Student: How can an antibody grip a site where acidic and basic side chains lie among small greasy patches and stretches of loop backbone? Our target is a glyoxalase/fosfomycin resistance/dioxygenase domain-containing protein from Pseudomonadota.

Its sequence is: MQVQPYLFFGGRCDEALKFYGNALGARVNFLVRYRDAPPNPERPTPPEMADKVMHANFQIGDSLLMCSDGDCASGRQQAHDGYSLSLAPKTVEDGKRMFDALLADGGAVTMPFEKTFWALGFGMLRDKFGVHWMINVEDPDMKK

The starting Fv is: VH: EVTLKESGPALVKPTQTLTLTCTFSGFSPSDRNLNVGWIRQPPGKALEWLANIYRNGTKKYNPSLKNRLTISKDTSKNQVVLTMTNMDPVDTATYYCARSYAASYPVWGQGTMVTVSS VL: DIQMTQSPSSLSASVGDRVTITCLASEDILIAVAWYQQKPGKAPKLLIYAADNLQSGVPSRFSGSGSGTDYTLTISSLQPEDFATYYCQQDYGSSITFGGGTKVEIK

Modelled complex:
Amino acid sequence: MQVQPYLFFGGRCDEALKFYGNALGARVNFLVRYRDAPPNPERPTPPEMADKVMHANFQIGDSLLMCSDGDCASGRQQAHDGYSLSLAPKTVEDGKRMFDALLADGGAVTMPFEKTFWALGFGMLRDKFGVHWMINVEDPDMKK
Amino acid sequence: EVTLKESGPALVKPTQTLTLTCTFSGFSPSDRNLNVGWIRQPPGKALEWLANIYRNGTKKYNPSLKNRLTISKDTSKNQVVLTMTNMDPVDTATYYCARSYAASYPVWGQGTMVTVSS
Amino acid sequence: DIQMTQSPSSLSASVGDRVTITCLASEDILIAVAWYQQKPGKAPKLLIYAADNLQSGVPSRFSGSGSGTDYTLTISSLQPEDFATYYCQQDYGSSITFGGGTKVEIK
């Protein structure tokens, strides 16, 4: 049994998947669009939704994540408040690269990526989609 | 499990309208409403996509041919119909219908050869 | 409209050879790539979908890989029944495009 994040991107799921592919090496494993779904006569799919992502699976390292565009017809922005996704890259160089890449095109630093007493590099940010990330390069020599 | 079969004329004169029917069978009731595409292949040449029709009624057309193509579905007859207007000898090809799913075509009909000639 | 540039257009190989065929998309297509085998007089047969998923009933010597714009079909050890024409296909965006095909012939 595993817990897996499910992220809603409100119409931006294609953009998000490409962004995480470039920033984190994310690999999309499965993707279906609303046009593949059975019709629902009581709630027909609007034409503008047909190409939106109904469901996708993507992989970052050993972790499987899921995402979709959800109900993007409402026009509401997706909120990702109250949680963070933590990455544990092996090297400071990779950690810095991922931290900087996730900030691109409108991200905001929450905590600068720097050495701490518990980590060789640690930082916190919110990306352009509003998703909160931690980058934690663990110090194998530090006592917990 | 699901099979598809193309039917229509083997010979069409230039300027005429081609009507092709894709009939599907060998399915459960839940399979009556398929995503279906049409693809053609001129002799000795590459595959060329023509049109798709999806379960939700959405349609896509090859943009270079869209003024000539109409795709429709008759769910009660388990049929998808493709109409192509103003046929020309360059349209001579084998025409396939295929089940579309998840950005691919997992099941194809055997194809039907259509010759456009006076 | 998304272009699929397939290479090579033809190749000659011997039984047992490793064969690699590539498709380059004109933009990122998010693994919306399928690969087909076609023998003369027959309909195409789906081999690989979503870039790297093996279709049921397809031998494991076939594999797909790639992401973004670059995608590859590999036959790890070519068999006599594998001499055919191969096509890639994308279904991202508003249209569906096939590659130009790769004819694999006996050397």
């Amino acid at each position: 049994m595993q817990v897996q994040p499910y992220l809603f991107f409100g119409g931006r799921c294609d953009e998000a998947l490409k962004f995480y592919g470039n920033a984190l090496g994310a690999r999309v494993n499965f993707l279906v669009r609303y046009r593949d779904a059975p019709p629902n006569p009581e709630r027909p799919t609007p034409p503008e939704m047909a190409d939106k992502v109904m469901h996708a699976n993507f992989q970052i390292g050993d972790s499987l994540l899921m995402c979709s565009d959800g109900d993007c017809a409402s026009g509401r922005q997706q909120a990702h408040d109250g949680y963070s996704l933590s990455l544990a890259p092996k090297t400071v160089e990779d950690g810095k690269r991922m931290f900087d890449a996730l900030l691109a095109d409108g991200g905001a630093v929450t905590m600068p990526f720097e050495k701490t007493f518990w980590a060789l590099g640690f930082g916190m940010l919110r990306d352009k989609f509003g998703v909160h990330w931690m980058i934690n390069v663990e110090d194998p020599d530090m006592k917990k | 499990e699901v099979t598809l079969k193309e039917s229509g004329p083997a010979l069409v004169k230039p300027t005429q309208t081609l009507t092709l029917t894709c009939t599907f069978s060998g399915f459960s009731p839940s399979d009556r409403n398929l995503n279906v595409g049409w693809i053609r292949q001129p002799p000795g040449k590459a595959l060329e996509w023509l049109a798709n029709i999806y379960r939700n009624g959405t349609k896509k057309y090859n943009p270079s041919l869209k003024n000539r193509l109409t795709i429709s579905k008759d769910t009660s007859k388990n049929q998808v119909v493709l109409t192509m207007t103003n046929m020309d000898p360059v349209d001579t090809a084998t025409y396939y219908c295929a089940r579309s799913y998840a950005a691919s075509y997992p099941v194809w009909g055997q194809g039907t050869m259509v010759t456009v000639s006076s | 409209d998304i272009q699929m540039t397939q290479s090579p257009s033809s190749l000659s190989a011997s039984v047992g050879d490793r064969v690699t065929i590539t498709c380059l998309a004109s933009e990122d297509i998010l693994i919306a790539v399928a690969w087909y085998q076609q023998k003369p007089g027959k309909a195409p047969k789906l081999l690989i979908y979503a870039a790297d998923n093996l279709q049921s009933g397809v031998p494991s010597r076939f594999s797909g890989s790639g992401s973004g714009t670059d995608y590859t079909l590999t036959i790890s050890s070519l068999q006599p029944e594998d001499f055919a024409t191969y096509y890639c296909q994308q279904d991202y965006g508003s249209s569906i495009t096939f590659g130009g095909g790769t004819k694999v012939e006996i050397k």

Tutor: Every structure and binding effect here is inferred by computation, not observed. H: and L: mark the binder's heavy and light chains, each numbered sequentially; target residues have no prefix. The parent is the best design so far.

Student: Describe the change in predicted affinity from H:p.Ala102Leu + L:p.Ile31Phe.

Tutor: Predicted affinity rises, so this mutant becomes the parent. In CDR-H3, H:Ala102 only grazes Val32, whereas the longer leucine rests against it. In CDR-L1, L:Phe31 keeps Val28 and trades Asn29 for Arg27. Added nonpolar contact may help, but neither mutation can take sole credit.

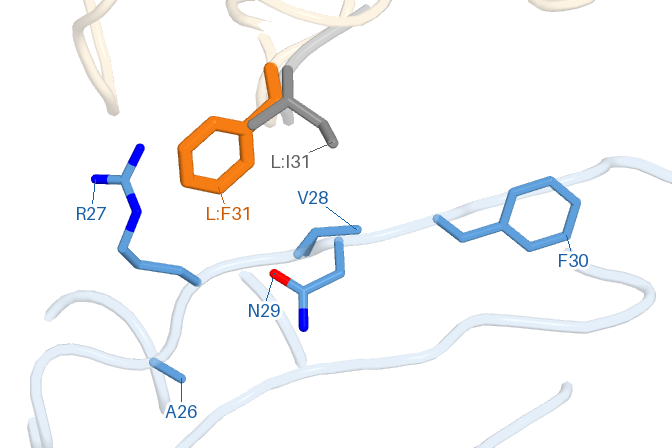
L:p.Ile31Phe beside Arg27, Val28 and Asn29, with the old side chain gray, the new orange and target residues blue. These views use one predicted model apiece and draw its polar contacts as dashes; the discussion ignores those that don't recur across predictions.

Student: Does H:p.Arg55Tyr + H:p.Asn56Thr cost us any binding?

Tutor: No, it gains predicted binding, and both mutations carry forward. In CDR-H2, H:Arg55 hydrogen-bonds to the Asp36 backbone; tyrosine instead bonds to the backbones of Tyr34 and Ala37 and lies against Arg35 and Pro39. H:Thr56 settles onto Thr45 and Ala50, which asparagine hardly reaches. Together they seem to fit this loop more closely.

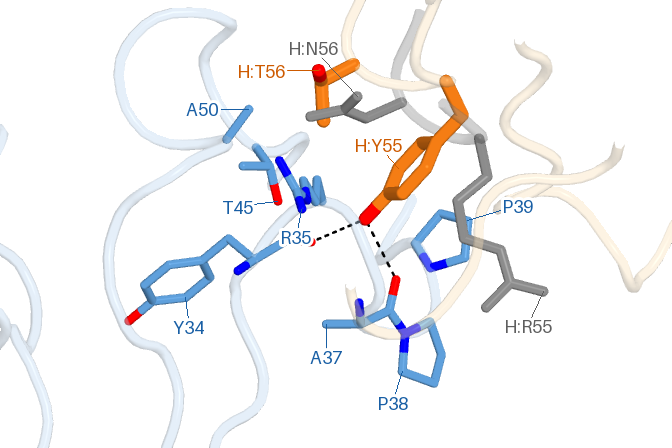
H:p.Arg55Tyr + H:p.Asn56Thr near Tyr34, Ala37, Pro39, Thr45 and Ala50.

Student: Were the binder to carry L:p.Glu27Trp + L:p.Tyr92Arg, how would it fare?

Tutor: Likely far worse than the parent. L:Trp27 makes fuller contact with Lys18, but CDR-L3 loses the tyrosine's packing and hydrogen bond there. L:Arg92 bonds to the Asp14 backbone, yet sits near Arg33, which probably repels it.

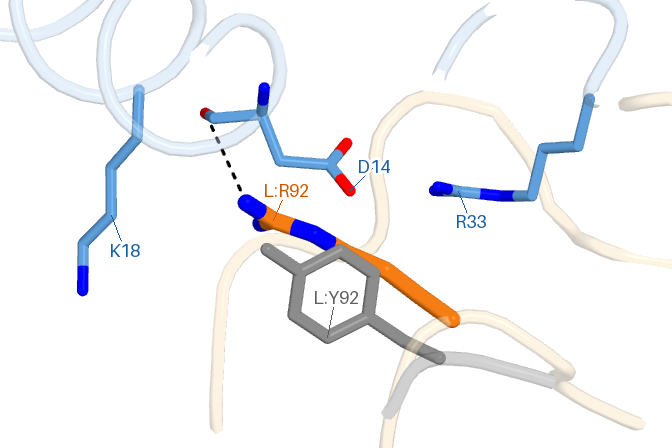
L:p.Tyr92Arg with Asp14, Lys18 and Arg33.

Student: What happens to predicted affinity with H:p.Lys60Tyr + L:p.Asp28Glu + L:p.Asp91Tyr?

Tutor: It falls sharply, and no reliable complex emerges. In the parent, H:Lys60 pairs with Asp51, L:Asp91 pairs with Arg35, and L:Asp28 contacts Lys18. Removing those salt bridges is a plausible cause.

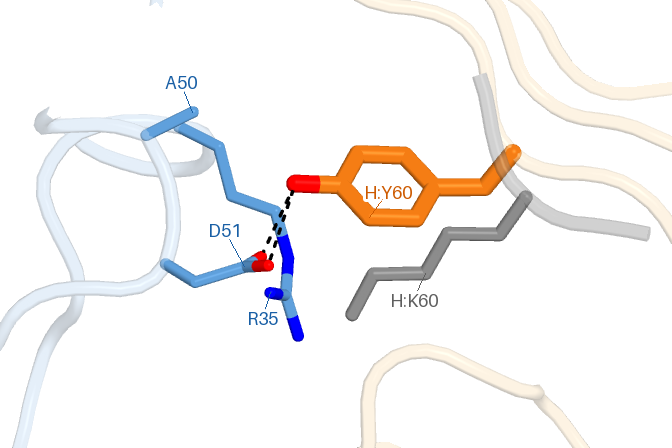
H:p.Lys60Tyr near Arg35, Ala50 and Asp51.

Student: Does L:p.Asp28Tyr + L:p.Gly93His cost us anything?

Tutor: Yes, predicted binding weakens. L:Tyr28 still touches Lys18, but without the parent's backbone hydrogen bond. L:His93 gains a bond to Asp14 that glycine lacks, while L:Leu30 loses Asp14 and Lys18. The larger residues may displace their neighbours.

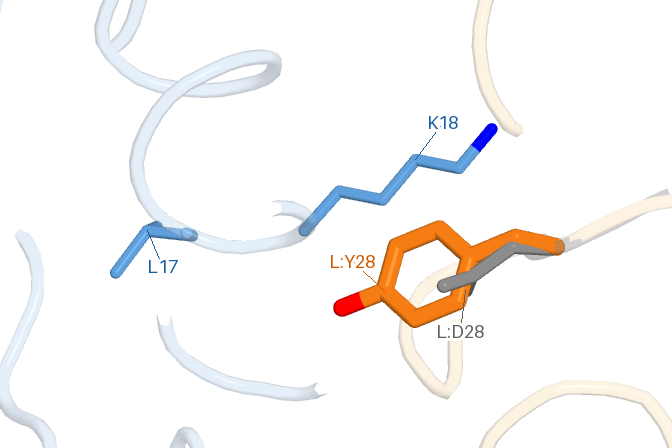
L:p.Asp28Tyr beside Leu17 and Lys18.

Student: How would H:p.Asn35Asp + H:p.Tyr54Gln fare?

Tutor: Likely far worse, with the binder's placement uncertain. The parent's H:Asn35, in CDR-H1, hydrogen-bonds to Asp36 and the Arg35 backbone, while H:Tyr54 lies against Arg35. Aspartate would replace a hydrogen-bond donor with a negative charge facing another.

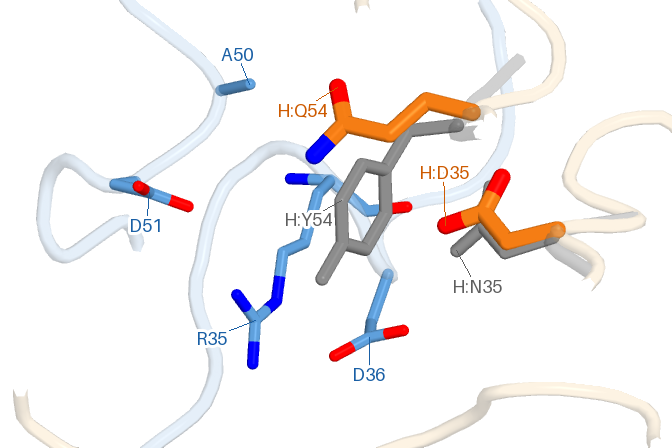
H:p.Asn35Asp + H:p.Tyr54Gln laid onto the parent's pose, near Arg35 and Asp36.

Student: Describe the effect of H:p.Lys60Ala + L:p.Leu30Lys.

Tutor: Predicted affinity falls steeply, and the mutant has no dependable docking. Alanine cannot keep the Asp51 salt bridge. L:Leu30 nestles among Asp14, Leu17, Lys18 and Val28, a partly greasy patch that probably suits lysine poorly.

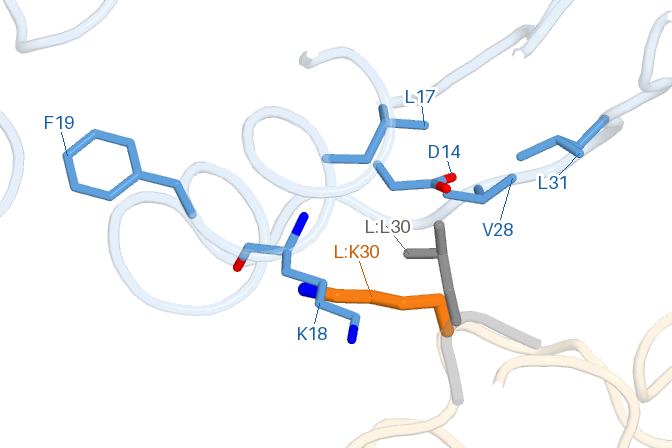
L:p.Leu30Lys laid onto the parent's pose, near Leu17, Lys18 and Val28.

Student: Is there a cost to H:p.Arg32Met + H:p.Tyr101Asn + H:p.Leu102His?

Tutor: Yes, much predicted binding is lost. In the parent, H:Arg32 meets Pro39, H:Tyr101 covers Asp36, and H:Leu102 touches Val32 and Asp36. A more polar CDR-H3 may spoil that packing, though the mutant's geometry is too uncertain to tell.

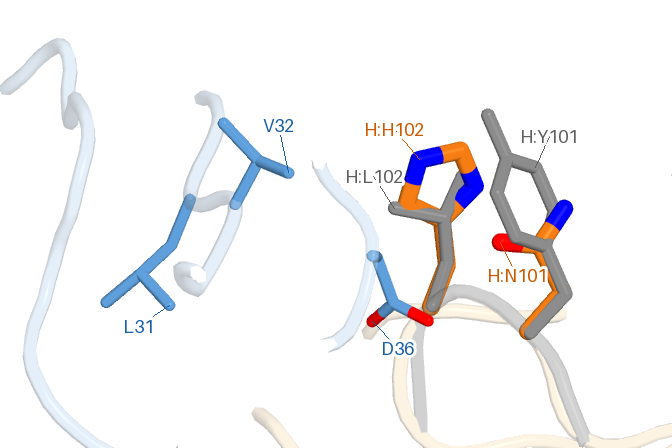
H:p.Tyr101Asn + H:p.Leu102His laid onto the parent's pose, near Val32 and Asp36.

Student: Were it to carry H:p.Tyr55Arg + H:p.Thr56Asp, how would it compare?

Tutor: Likely far worse, with no trustworthy bound arrangement. It gives up the tyrosine that bonds to the Tyr34 and Ala37 backbones. It also puts a charge where threonine meets Thr45 and Ala50, which could be costly to shield from water.

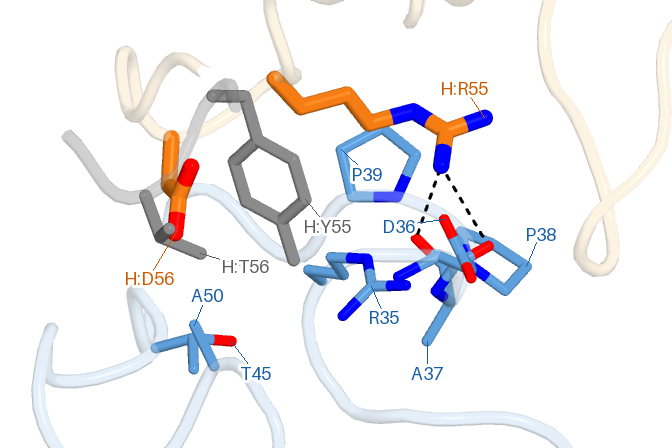
H:p.Tyr55Arg + H:p.Thr56Asp near Ala37, Pro39, Thr45 and Ala50.

Student: How does predicted affinity respond to H:p.Arg32Trp + H:p.Tyr54Gln?

Tutor: It falls. H:Trp32 keeps the Pro39 contact. H:Gln54 still touches Arg35, but its hydrogen bond goes to Asp51 instead, and the light chain loses its bonds to Arg27. An aromatic ring may support Arg35 better than glutamine does.

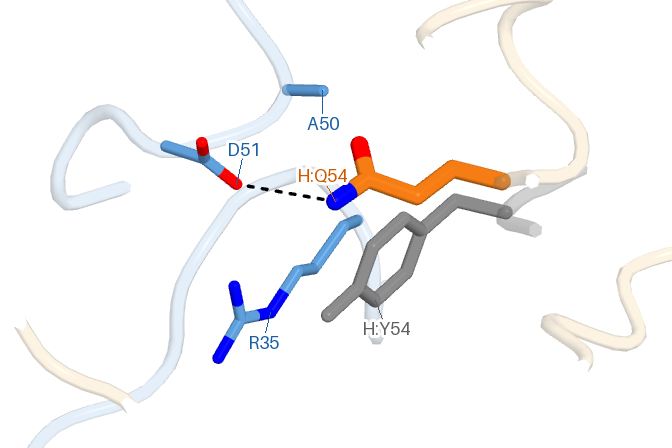
H:p.Tyr54Gln with Arg35, Ala50 and Asp51.

Student: Do we give up binding with L:p.Leu30Tyr + L:p.Asp91Asn?

Tutor: Yes, the predicted loss is large, and the complex cannot be placed with confidence. Neutral asparagine cannot form the Arg35 salt bridge, and tyrosine may be too bulky for leucine's niche by Leu17 and Val28.

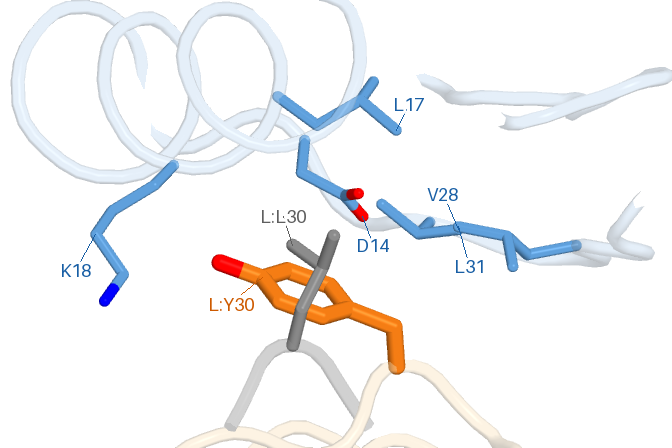
L:p.Leu30Tyr near Leu17, Lys18 and Val28.

Student: How would the binder do with L:p.Asp28Leu + L:p.Leu30Val?

Tutor: Likely worse than the parent. L:Leu28 touches Lys18 but loses the backbone hydrogen bond. L:Val30 keeps Leu17 and Val28 yet misses Asp14 and Lys18, suggesting it is too short to span the patch.

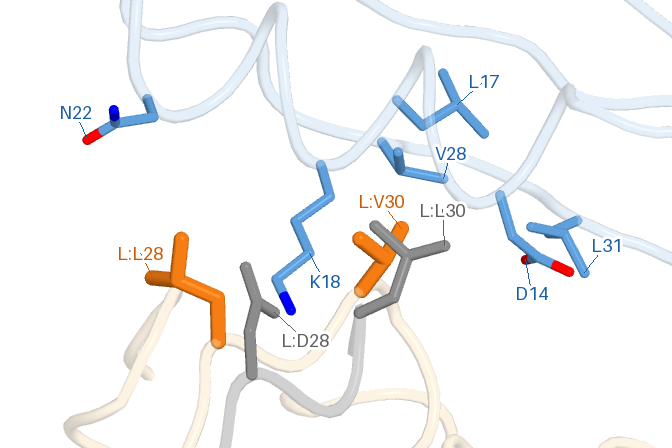
L:p.Asp28Leu + L:p.Leu30Val near Asp14, Leu17, Lys18 and Val28.

Student: Describe the change with H:p.Arg32Leu + L:p.Leu30Tyr.

Tutor: Predicted affinity drops greatly. H:Leu32 still meets Pro39, but L:Tyr30 retains only Lys18 of leucine's partners, and L:Asp28 loses hold of that lysine. This again suggests a poor fit for the ring, without isolating it.

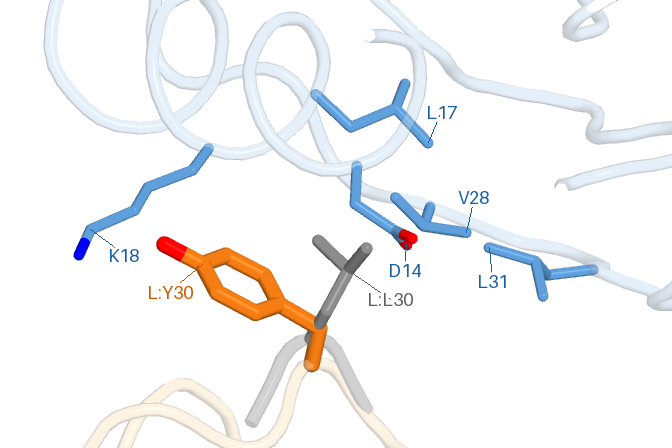
L:p.Leu30Tyr with Asp14, Leu17, Lys18 and Val28.

Student: Does H:p.Tyr55Arg + H:p.Thr58Val + H:p.Leu102Ala cost us anything?

Tutor: Yes, a great deal of predicted binding. H:Arg55 touches Ala37 and Pro39 without tyrosine's bonds to the target backbone. H:Val58 lacks threonine's hydroxyl and loses the bond to the Pro47 backbone, while H:Ala102 scarcely reaches Val32. Each loss could contribute.

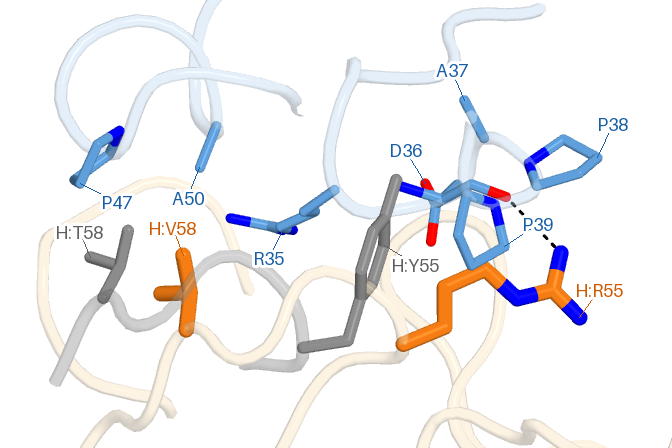
H:p.Tyr55Arg + H:p.Thr58Val near Ala37, Pro39, Pro47 and Ala50.

Student: Were it to carry H:p.Asn35Asp + H:p.Ser100Phe, how would it fare?

Tutor: Likely far worse, with no convincing binding mode. Aspartate would again face Asp36 with a like charge. H:Ser100 only brushes Asp36, and phenylalanine might crowd that space.

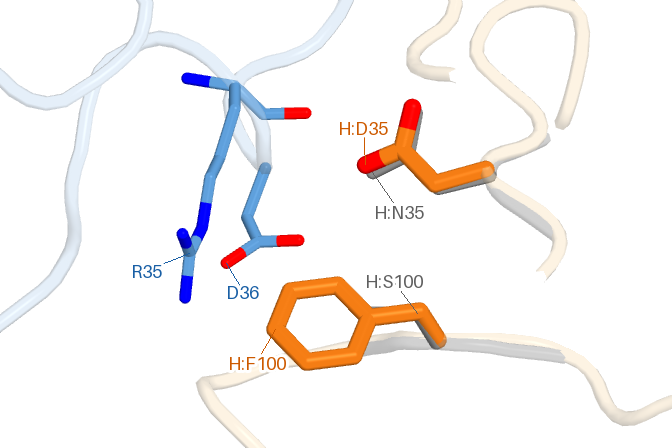
H:p.Asn35Asp + H:p.Ser100Phe laid onto the parent's pose, beside Arg35 and Asp36.

Student: What does H:p.Lys60Arg + H:p.Leu102Lys + L:p.Asp91Ser do to predicted affinity?

Tutor: It falls sharply, and the binder sits differently. The salt bridges from these positions to Asp51 and Arg35 disappear, and H:Lys102 leaves Val32 for Asn29. Lost charge pairing and a charge on a greasy contact may together unseat it.

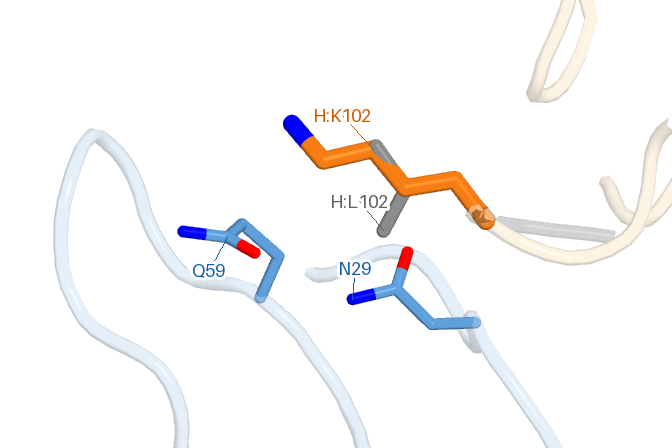
H:p.Leu102Lys near Asn29 and Gln59, with the parent laid onto the new pose.

Student: Is any binding lost with H:p.Arg32Phe + L:p.Phe31Ile + L:p.Tyr92Phe?

Tutor: No, predicted binding improves, making this the parent. H:Phe32 keeps Pro39, and aromatic rings often suit proline. The restored L:Ile31 keeps Val28 but releases Arg27. L:Phe92 still lies against Asp14 and Lys18, without tyrosine's hydrogen bond, and Lys18 now forms a salt bridge with L:Glu27. Other bonds are lost, so the contacts do not fully explain the gain.

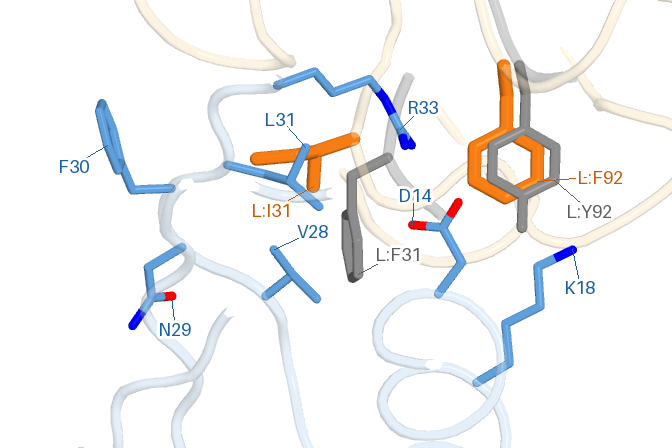
L:p.Phe31Ile + L:p.Tyr92Phe near Asp14, Lys18 and Val28.

Student: Which design ranks highest overall?

Tutor: That mutant, predicted to bind far better than the start, with a confidently modelled interface. It carries H:p.Arg32Phe + H:p.Arg55Tyr + H:p.Asn56Thr + H:p.Ala102Leu + L:p.Tyr92Phe.

Its sequence is: VH: EVTLKESGPALVKPTQTLTLTCTFSGFSPSDFNLNVGWIRQPPGKALEWLANIYYTGTKKYNPSLKNRLTISKDTSKNQVVLTMTNMDPVDTATYYCARSYLASYPVWGQGTMVTVSS VL: DIQMTQSPSSLSASVGDRVTITCLASEDILIAVAWYQQKPGKAPKLLIYAADNLQSGVPSRFSGSGSGTDYTLTISSLQPEDFATYYCQQDFGSSITFGGGTKVEIK

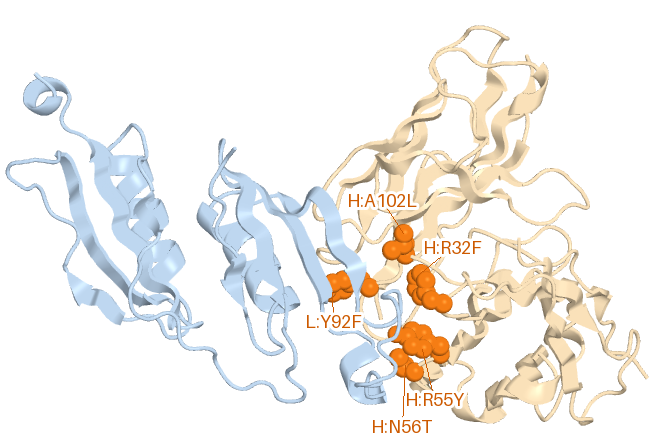
The final complex, with the target pale blue, the binder pale orange and side chains that differ from the start as orange spheres.

Student: So what does this target want from a binder?

Tutor: The mutations come in groups, so individual preferences are inferences. Around Arg35 and Asp36, the predictions favor an acid at L:91, a neutral amide at H:35 and an aromatic ring at H:54. Along the same loop, they favor tyrosine at H:55, phenylalanine at H:32 against Pro39, threonines at H:56 and H:58, and lysine at H:60 facing Asp51.

On the strand and helix, they favor leucine at H:102 for Val32, leucine at L:30 by Leu17, and an uncharged ring at L:92, with L:Glu27 and L:Asp28 holding Lys18. They disfavor adding like charges beside Asp36 or Arg33, removing the salt bridges to Arg35 and Asp51, and making either leucine charged or smaller, or L:Leu30 bulkier.